The target is a DUF1659 domain-containing protein from Lactobacillaceae.

Target sequence: MQTNWQKTTITFILGTDDQPAKITLQHAIAAPDAKQVAAFGGYLAGLTGLPFRTALVATQNAVA

Starting antibody Fv, numbered sequentially along each chain: VH: QVQLLQGGAGLLKPSETLSLTCAVYGGPIGLYELSWIRQPPGKGLEWIGEIYVGMNTNYNPSLESRISISVDTSKNQVFLRVRFVTAADTAVYFCSGNPYQSANNPRIDIWGQGTMVTVSS VL: DIVMTQSPLSLPVTPGEPASISCRSSQSLLDFDGNNDLVWYLQKPGQAPHLLIYLASNRASGVPGRFSGSGSGTDFTLKISRVEVEDVGVYYCMQDFFVPPTFGQGTKLEIK

Co-folded model of the target and the binder:
Amino acid sequence: MQTNWQKTTITFILGTDDQPAKITLQHAIAAPDAKQVAAFGGYLAGLTGLPFRTALVATQNAVA
Amino acid sequence: QVQLLQGGAGLLKPSETLSLTCAVYGGPIGLYELSWIRQPPGKGLEWIGEIYVGMNTNYNPSLESRISISVDTSKNQVFLRVRFVTAADTAVYFCSGNPYQSANNPRIDIWGQGTMVTVSS
Amino acid sequence: DIVMTQSPLSLPVTPGEPASISCRSSQSLLDFDGNNDLVWYLQKPGQAPHLLIYLASNRASGVPGRFSGSGSGTDFTLKISRVEVEDVGVYYCMQDFFVPPTFGQGTKLEIK
Repeated sequence: MQTNWQKTTITFILGTDDQPAKITLQHAIAAPDAKQVAAFGGYLAGLTGLPFRTALVATQNAVA
Repeated sequence: QVQLLQGGAGLLKPSETLSLTCAVYGGPIGLYELSWIRQPPGKGLEWIGEIYVGMNTNYNPSLESRISISVDTSKNQVFLRVRFVTAADTAVYFCSGNPYQSANNPRIDIWGQGTMVTVSS
Repeated sequence: DIVMTQSPLSLPVTPGEPASISCRSSQSLLDFDGNNDLVWYLQKPGQAPHLLIYLASNRASGVPGRFSGSGSGTDFTLKISRVEVEDVGVYYCMQDFFVPPTFGQGTKLEIK
């Protein structure tokens, strides 16, 4: 049995509970570094003016 | 309104390095996914690579050993380099940017005007 | 790489008639969020491509309502309900699920 990585997406949750915003990177690397992800969330917050709340990492693997 | 203006062009000899510039006007480059796409004369489109500024760069595996994409955020510019060019690299090269997707807004893509690159024999 | 196959490759149309373009991928483009990562572009003569449809069925900003996209998994369709003269050009589908993203061969729409 073999698993093959297909894609990783990162969804950055920004803004407030009343006005949330999401930014999704469709082609993240496999197993992204958590510190780099958090730093990028902060970077996006600076550019948008919206507070960074969290990031969600989702990975899809195919099983042969 | 955001615009992409491409720089660089011309006639290259085989084995030279292609260097192209794409300047982003009207918005910070860090809010865009930036891509390079090429089109040989009379043929279809080929994706070269993309960059998420400060995160990662993805390259077409067929070209990966010869290409690099980089950004200078202080100049609001993205760059493409292709080493060891051959006649097969003759194409119009486009840069493209799209704002990172949001569920609340329709997507818009912004494309540069294209740069014709000819590699002589 | 994922192969994208378009049909037809040449599409002569009389203005006012409908047009339909098929795109088939060699693997499913349905992601774990239920989105189909398929894009349609139009390249008018002498221009860069521009976005028509994203996520298989969503019209991009400024795209006329006569354009619609449908399909899921591996089979996708772009329809133009009434072709206008300004719709001339080459239509490309592109999958954006896998790296590298790959384009179909293009469908050249012409006025006959």

All structures and binding effects are predictions drawn from modelled interfaces, not measurements.

The first trial combined VL Phe32Asn and VL Phe98Gln. VL Phe32 had rested against target Ala58 and Gln60, and VL Phe98 against target Gln6. The pair was predicted to be tolerated, with no clear gain, so the starting design remained the current lead. The backbone of VL Asn32 hydrogen-bonded to target Gln60, and VL Gln98 bonded to the backbone of target Gln6. Polar contacts apparently compensated for the lost aromatic packing.

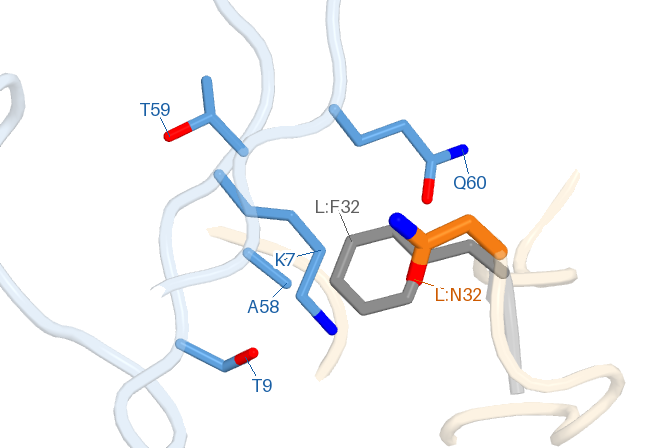
VL Phe32Asn beside target Ala58 and Gln60, with the old side chain gray, the new one orange and target residues blue. In every panel, a dashed line is a polar contact in that particular model; the text counts only contacts that most of the models share.

Trial 2 joined VL Phe32Asn to VH Gly54Leu and VH Gln101Asp. VH Gly54 had bonded through its backbone to target Gln36, while VH Gln101 grazed target Lys22 and Ile23. Predicted binding hardly changed, and the mutations were set aside. VH Leu54 kept the bond and reached target Phe40 and Tyr43, but VH Asp101 stayed peripheral and VH Tyr100 lost target Leu44, perhaps offsetting the gain.

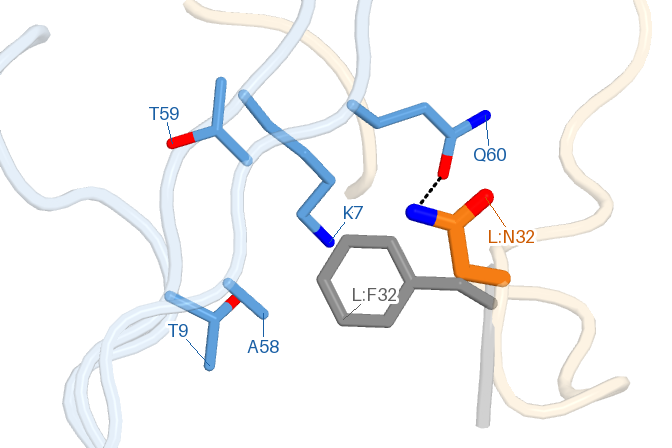
VL Phe32Asn near target Lys7, Ala58 and Gln60.

Trial 3 introduced VH Gly30Ile, VH Asn58Tyr and VL Asp37His. VH Gly30 had brushed target Tyr43 and Leu47, VH Asn58 had bonded to the backbone of target His27, and VL Asp37 had formed a salt bridge with target Lys7. This variant was far less likely to bind, by the model, and was discarded. Without a reliable pose, its contacts could not identify the cause.

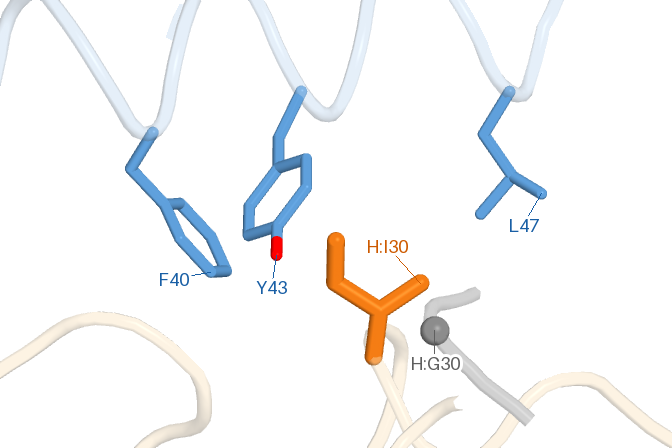
VH Gly30Ile beside target Phe40, Tyr43 and Leu47.

VH Met55Phe and VH Asn56Phe followed, both in CDR-H2. The methionine had nestled among target Leu25, Gln36, Val37 and Phe40; the asparagine had touched target Ile29 and bonded to the His27 backbone. The change was predicted to be neutral and was not kept. The rings added contacts with target Ile10 and Ala28, among others, but the loop lost hydrogen bonds to target Gln26, His27 and Gln36. Extra packing probably just paid for those losses.

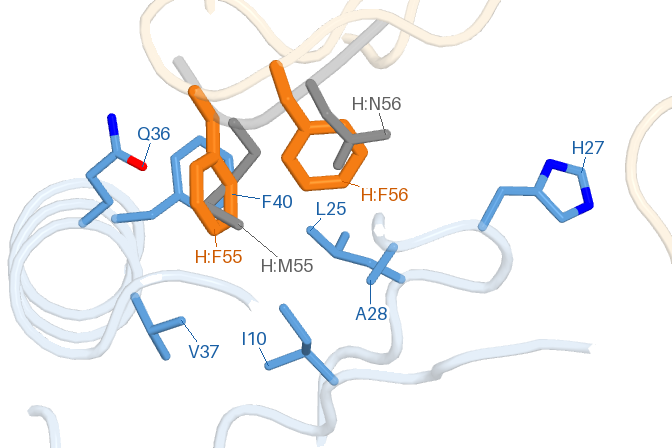
VH Met55Phe and VH Asn56Phe among target Leu25, His27, Gln36 and Phe40.

Trial 5 combined VH Gln101Asp and VL Phe98Gln with VH Pro106Ile, which replaced a proline with no lasting target contact. The model predicted about the same binding, leaving the current lead in place. VL Gln98 again found the backbone of target Gln6, and the VL Leu30 backbone bonded to target Gln60. Neither VH substitution engaged the target appreciably, which may explain their lack of visible benefit.

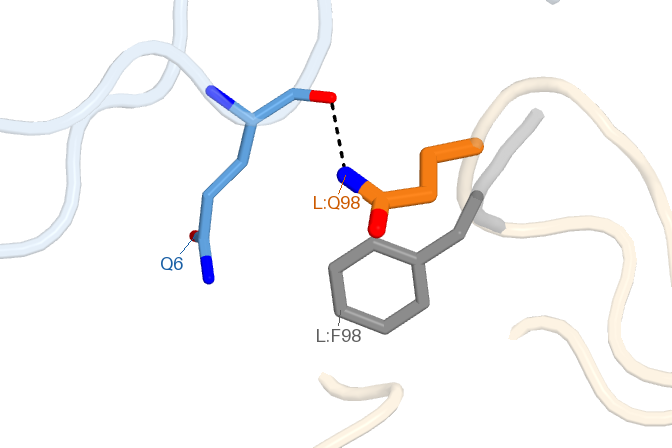
VL Phe98Gln beside target Gln6.

In trial 6, VH Gly30Phe and VH Glu33Tyr accompanied VL Phe97Arg. VH Glu33 had made no persistent contact, whereas VL Phe97 had lain against target Lys7 and Gln60. The variant was predicted to bind more weakly and was dropped. VH Phe30 reached target Tyr43, and VL Arg97 bonded to target Gln60, but the arginine also brought positive charge close to target Lys7. Repulsion may have contributed, despite a new salt bridge from VL Asp31 to that lysine.

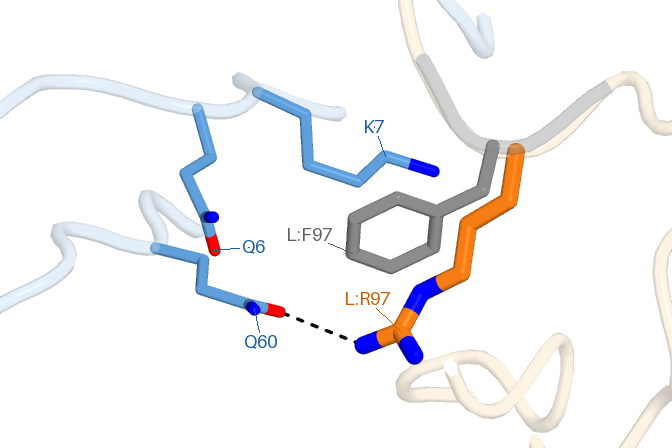
VL Phe97Arg near target Gln6, Lys7 and Gln60.

Trial 7 paired VH Gly30Asp with VL Asp31Ile. Both original residues had sat at the margin, the glycine by target Tyr43 and Leu47 and the aspartate by target Gln60. The combination was predicted to be severely damaging and was rejected. No dependable pose emerged. Such faint original contacts could not explain the loss, though glycine permits backbone angles that other residues resist, and the loop may have needed them.

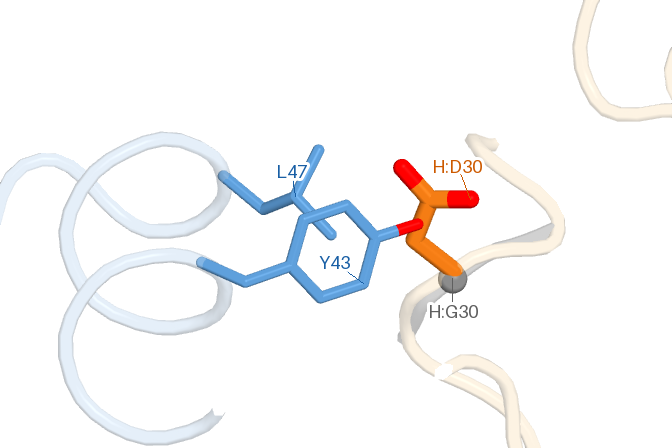
VH Gly30Asp near target Tyr43 and Leu47.

Trial 8 returned to VH Asn58Tyr, replacing the asparagine bonded to target His27, and added VH Pro99Leu, where proline had made no stable contact. Predicted to bind more tightly, this variant became the current lead. VH Tyr58 lay against target His27 and bonded to the backbone of Ala28 and Ile29, while VH Leu99 met target Ile23. VH Tyr100 gave up its hydrophobic contacts but paired backbone to backbone with target Thr24. Removing proline may have let CDR-H3 align with that strand, although neither mutation was tested alone.

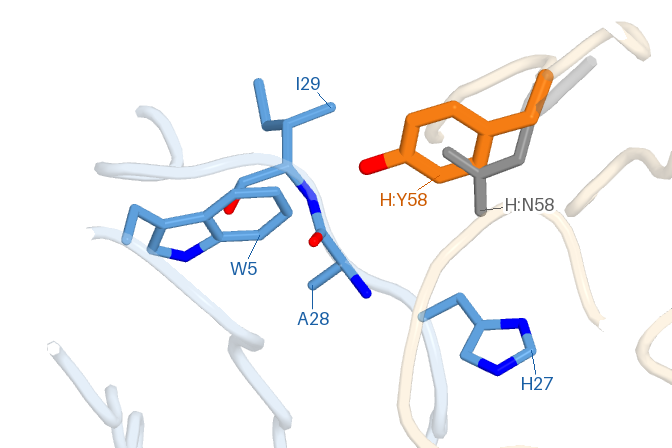
VH Asn58Tyr beside target His27, Ala28 and Ile29.

Next came VH Gly30Leu and VH Gly54Asp. VH Gly30 now skirted target Phe40, Tyr43, Leu44 and Leu47, and VH Gly54 still bonded to target Gln36. Binding became much less likely, by the model, and neither mutation was retained. The pose was too uncertain to interpret, but altered loop shape or an acid near the hydrophobic helix face could have been responsible.

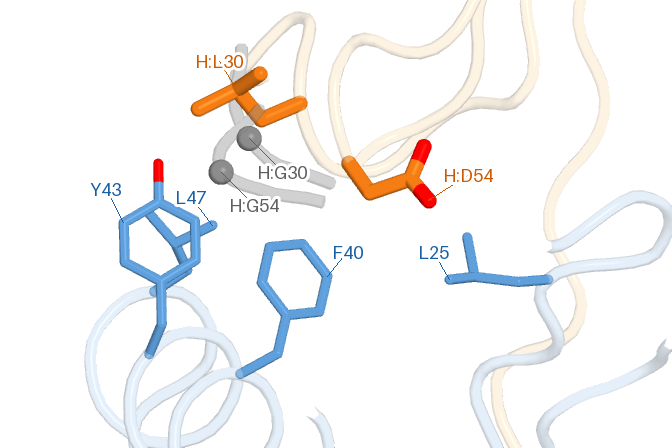
VH Gly30Leu and VH Gly54Asp near target Leu25, Phe40, Tyr43 and Leu47.

Trial 10 combined VH Gly30Ile with VH Met55Tyr, whose methionine had contacted target Gln36 and Phe40. Much weaker binding was predicted, so the current lead stood. Again no trustworthy pose formed. Because phenylalanine had been accommodated at VH 55, suspicion fell on the recurring loss of VH Gly30, without excluding the tyrosine hydroxyl.

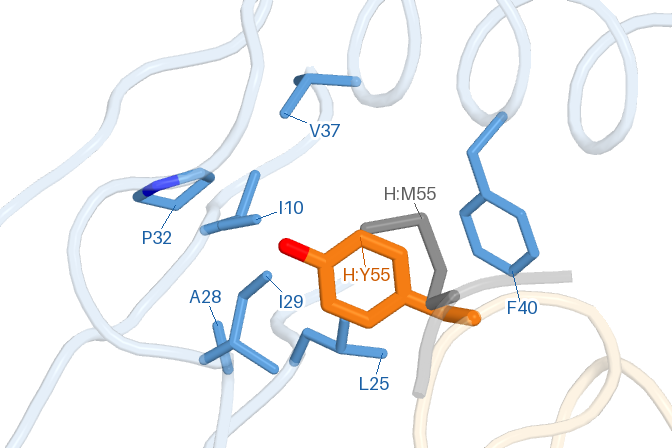
VH Met55Tyr among target Ile10, Leu25, Val37 and Phe40.

Trial 11 made VH Asn56Tyr and VH Gln101Asp. In the current lead, the asparagine only skimmed target His27, Ala28 and Ile29, and the glutamine target Lys22 and Ile23. The pair was predicted to be advantageous and was carried forward. VH Tyr56 covered target Ala28 and Ile29. VH Asp101 settled against target Ala21 and Ile23 and bonded to the Lys22 backbone, while VH Ala103 also joined the interface. The aspartate had done little earlier, so any contribution probably depended on the neighbouring changes.

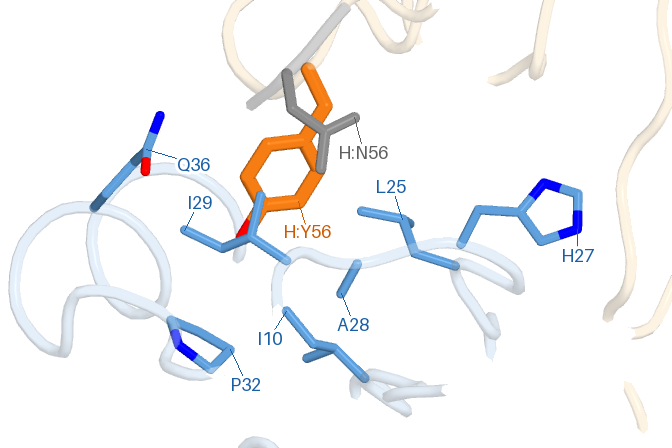
VH Asn56Tyr beside target Leu25, Ala28 and Ile29.

Trial 12 tested VH Tyr56Asn and VH Leu99Asn, replacing the residues that covered target Ala28, Ile29 and Ile23. The model predicted far weaker binding, and the variant was abandoned. VH Asn56 regained its bond to the target His27 backbone, but VH Asn99 found no steady partner, and VH Ser102 lost its backbone pairing with target Lys22. Small polar side chains seemed poor substitutes over these nonpolar patches.

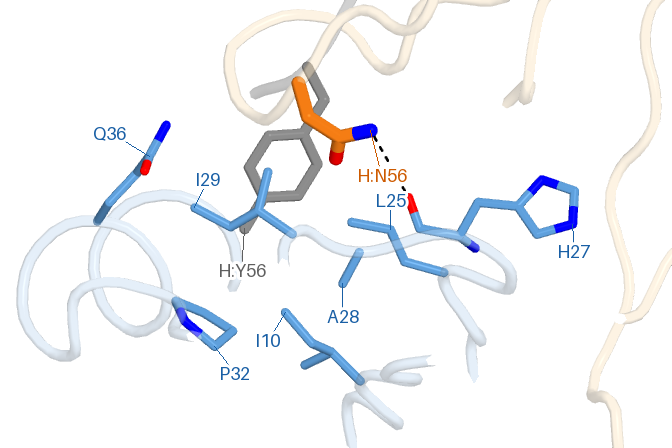
VH Tyr56Asn near target His27, Ala28 and Ile29.

Trial 13 brought together VL Phe32Ser, VL Asp96Ser and VL Phe98Gln. VL Phe32 had touched target Ala58 and bonded through its backbone to Gln60, VL Asp96 had bonded to target His27, and VL Phe98 had leaned on target Gln6. This design was more likely to bind, by the model, and took over as the current lead. VL Ser32 preserved the backbone bond, the VL Ser96 backbone engaged target Gln26 and His27, and VL Gln98 both touched and bonded to target Gln6. Neutral polar residues plausibly suited this glutamine-rich surface, though their individual shares remained unresolved.

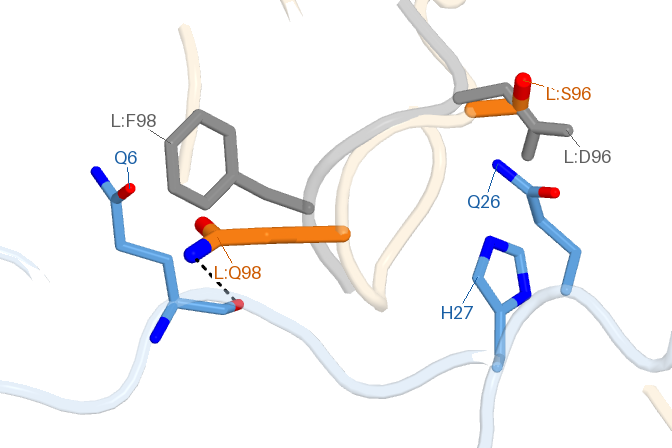
VL Asp96Ser and VL Phe98Gln beside target Gln6, Gln26 and His27.

VH Tyr52Thr and VL Asp37Leu were then tried. The tyrosine had contacted target Leu25 and bonded to the backbone of Gln26 and His27; the aspartate had held target Lys7 and Gln26. The mutations were predicted to be damaging and were not adopted. VH Thr52 touched target Leu25 and Phe40, and VL Leu37 touched target Gln26. Packing alone apparently could not replace the hydrogen bonds and salt bridge, and CDR-H3 also lost bonds to the target strand.

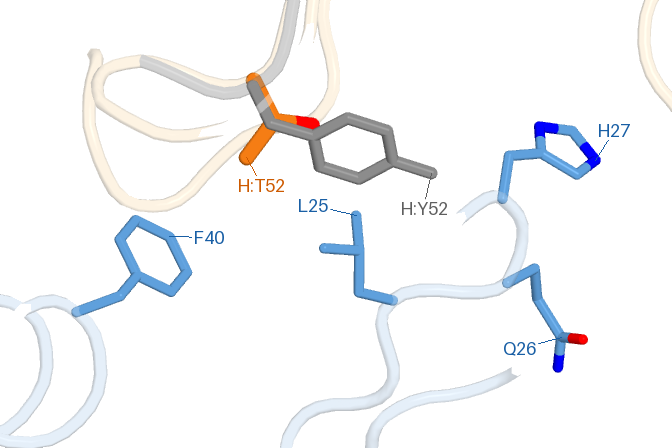
VH Tyr52Thr near target Leu25, Gln26, His27 and Phe40.

Trial 15 comprised VH Tyr100Arg, VL Ser32Glu and VL Asp37Gly. The first two positions had made backbone bonds to target Thr24 and Gln60, respectively, and the third had bridged to target Lys7. Predicted binding was weaker, so the current lead was kept. Both backbone bonds survived and VH Arg100 reached target Gln26, but VL Gly37 lost contact and VH Asp101 released target Ala21 and Lys22. The missing salt bridge was again a plausible cause.

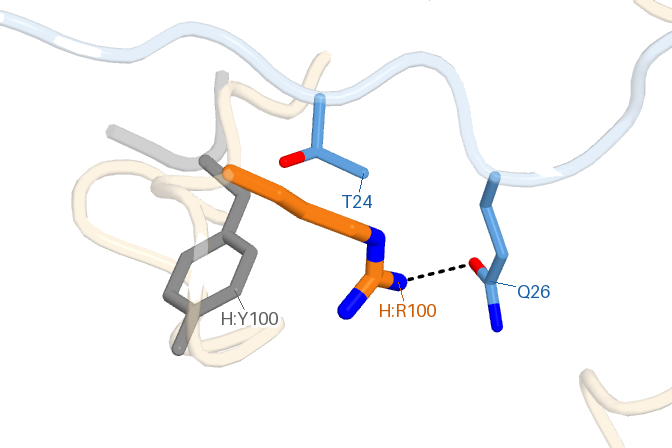
VH Tyr100Arg beside target Thr24 and Gln26.

Trial 16 made the reversions VH Tyr56Asn and VH Tyr58Asn. Together the rings had covered target Leu25, His27, Ala28 and Ile29. The variant was predicted to bind more weakly and was not kept. Both asparagines bonded to the target His27 backbone, but only the packing on target Ile29 remained, suggesting that the tyrosines mattered for their broad surfaces.

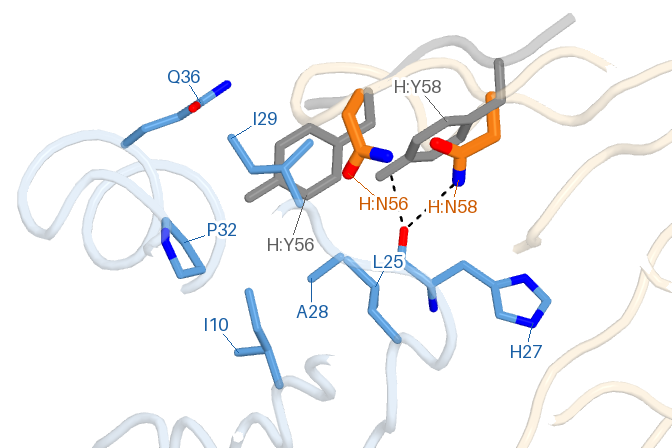
VH Tyr56Asn and VH Tyr58Asn near target Leu25, His27, Ala28 and Ile29.

The best design was that of trial 13, carrying VH Asn56Tyr, Asn58Tyr, Pro99Leu and Gln101Asp with VL Phe32Ser, Asp96Ser and Phe98Gln. It was predicted to bind far more tightly than the start, with a confidently modelled interface.

Final sequence: VH: QVQLLQGGAGLLKPSETLSLTCAVYGGPIGLYELSWIRQPPGKGLEWIGEIYVGMYTYYNPSLESRISISVDTSKNQVFLRVRFVTAADTAVYFCSGNLYDSANNPRIDIWGQGTMVTVSS VL: DIVMTQSPLSLPVTPGEPASISCRSSQSLLDSDGNNDLVWYLQKPGQAPHLLIYLASNRASGVPGRFSGSGSGTDFTLKISRVEVEDVGVYYCMQSFQVPPTFGQGTKLEIK

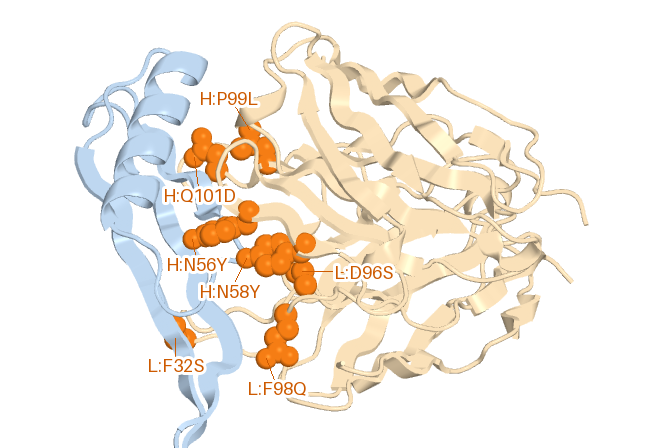
The final complex, with the target pale blue, the binder pale orange and the mutated side chains as orange spheres.

Overall, the predictions favored tyrosines at VH 52, 56 and 58 to cover target Leu25 through Ile29 and bond to its backbone, with a hydrophobic residue at VH 55 against target Phe40. Along the target strand from Pro20 to Thr24, they favored CDR-H3 backbone pairing, supported by leucine at VH 99 and aspartate at VH 101. In VL, they favored an acid at 37 opposite target Lys7 and neutral polar residues at 32, 96 and 98 facing target Gln60, His27 and Gln6. They argued against replacing VH Gly30, placing positive charge beside target Lys7, or trading anchoring polar bonds for packing alone, although each warning came from mutations tested in combination.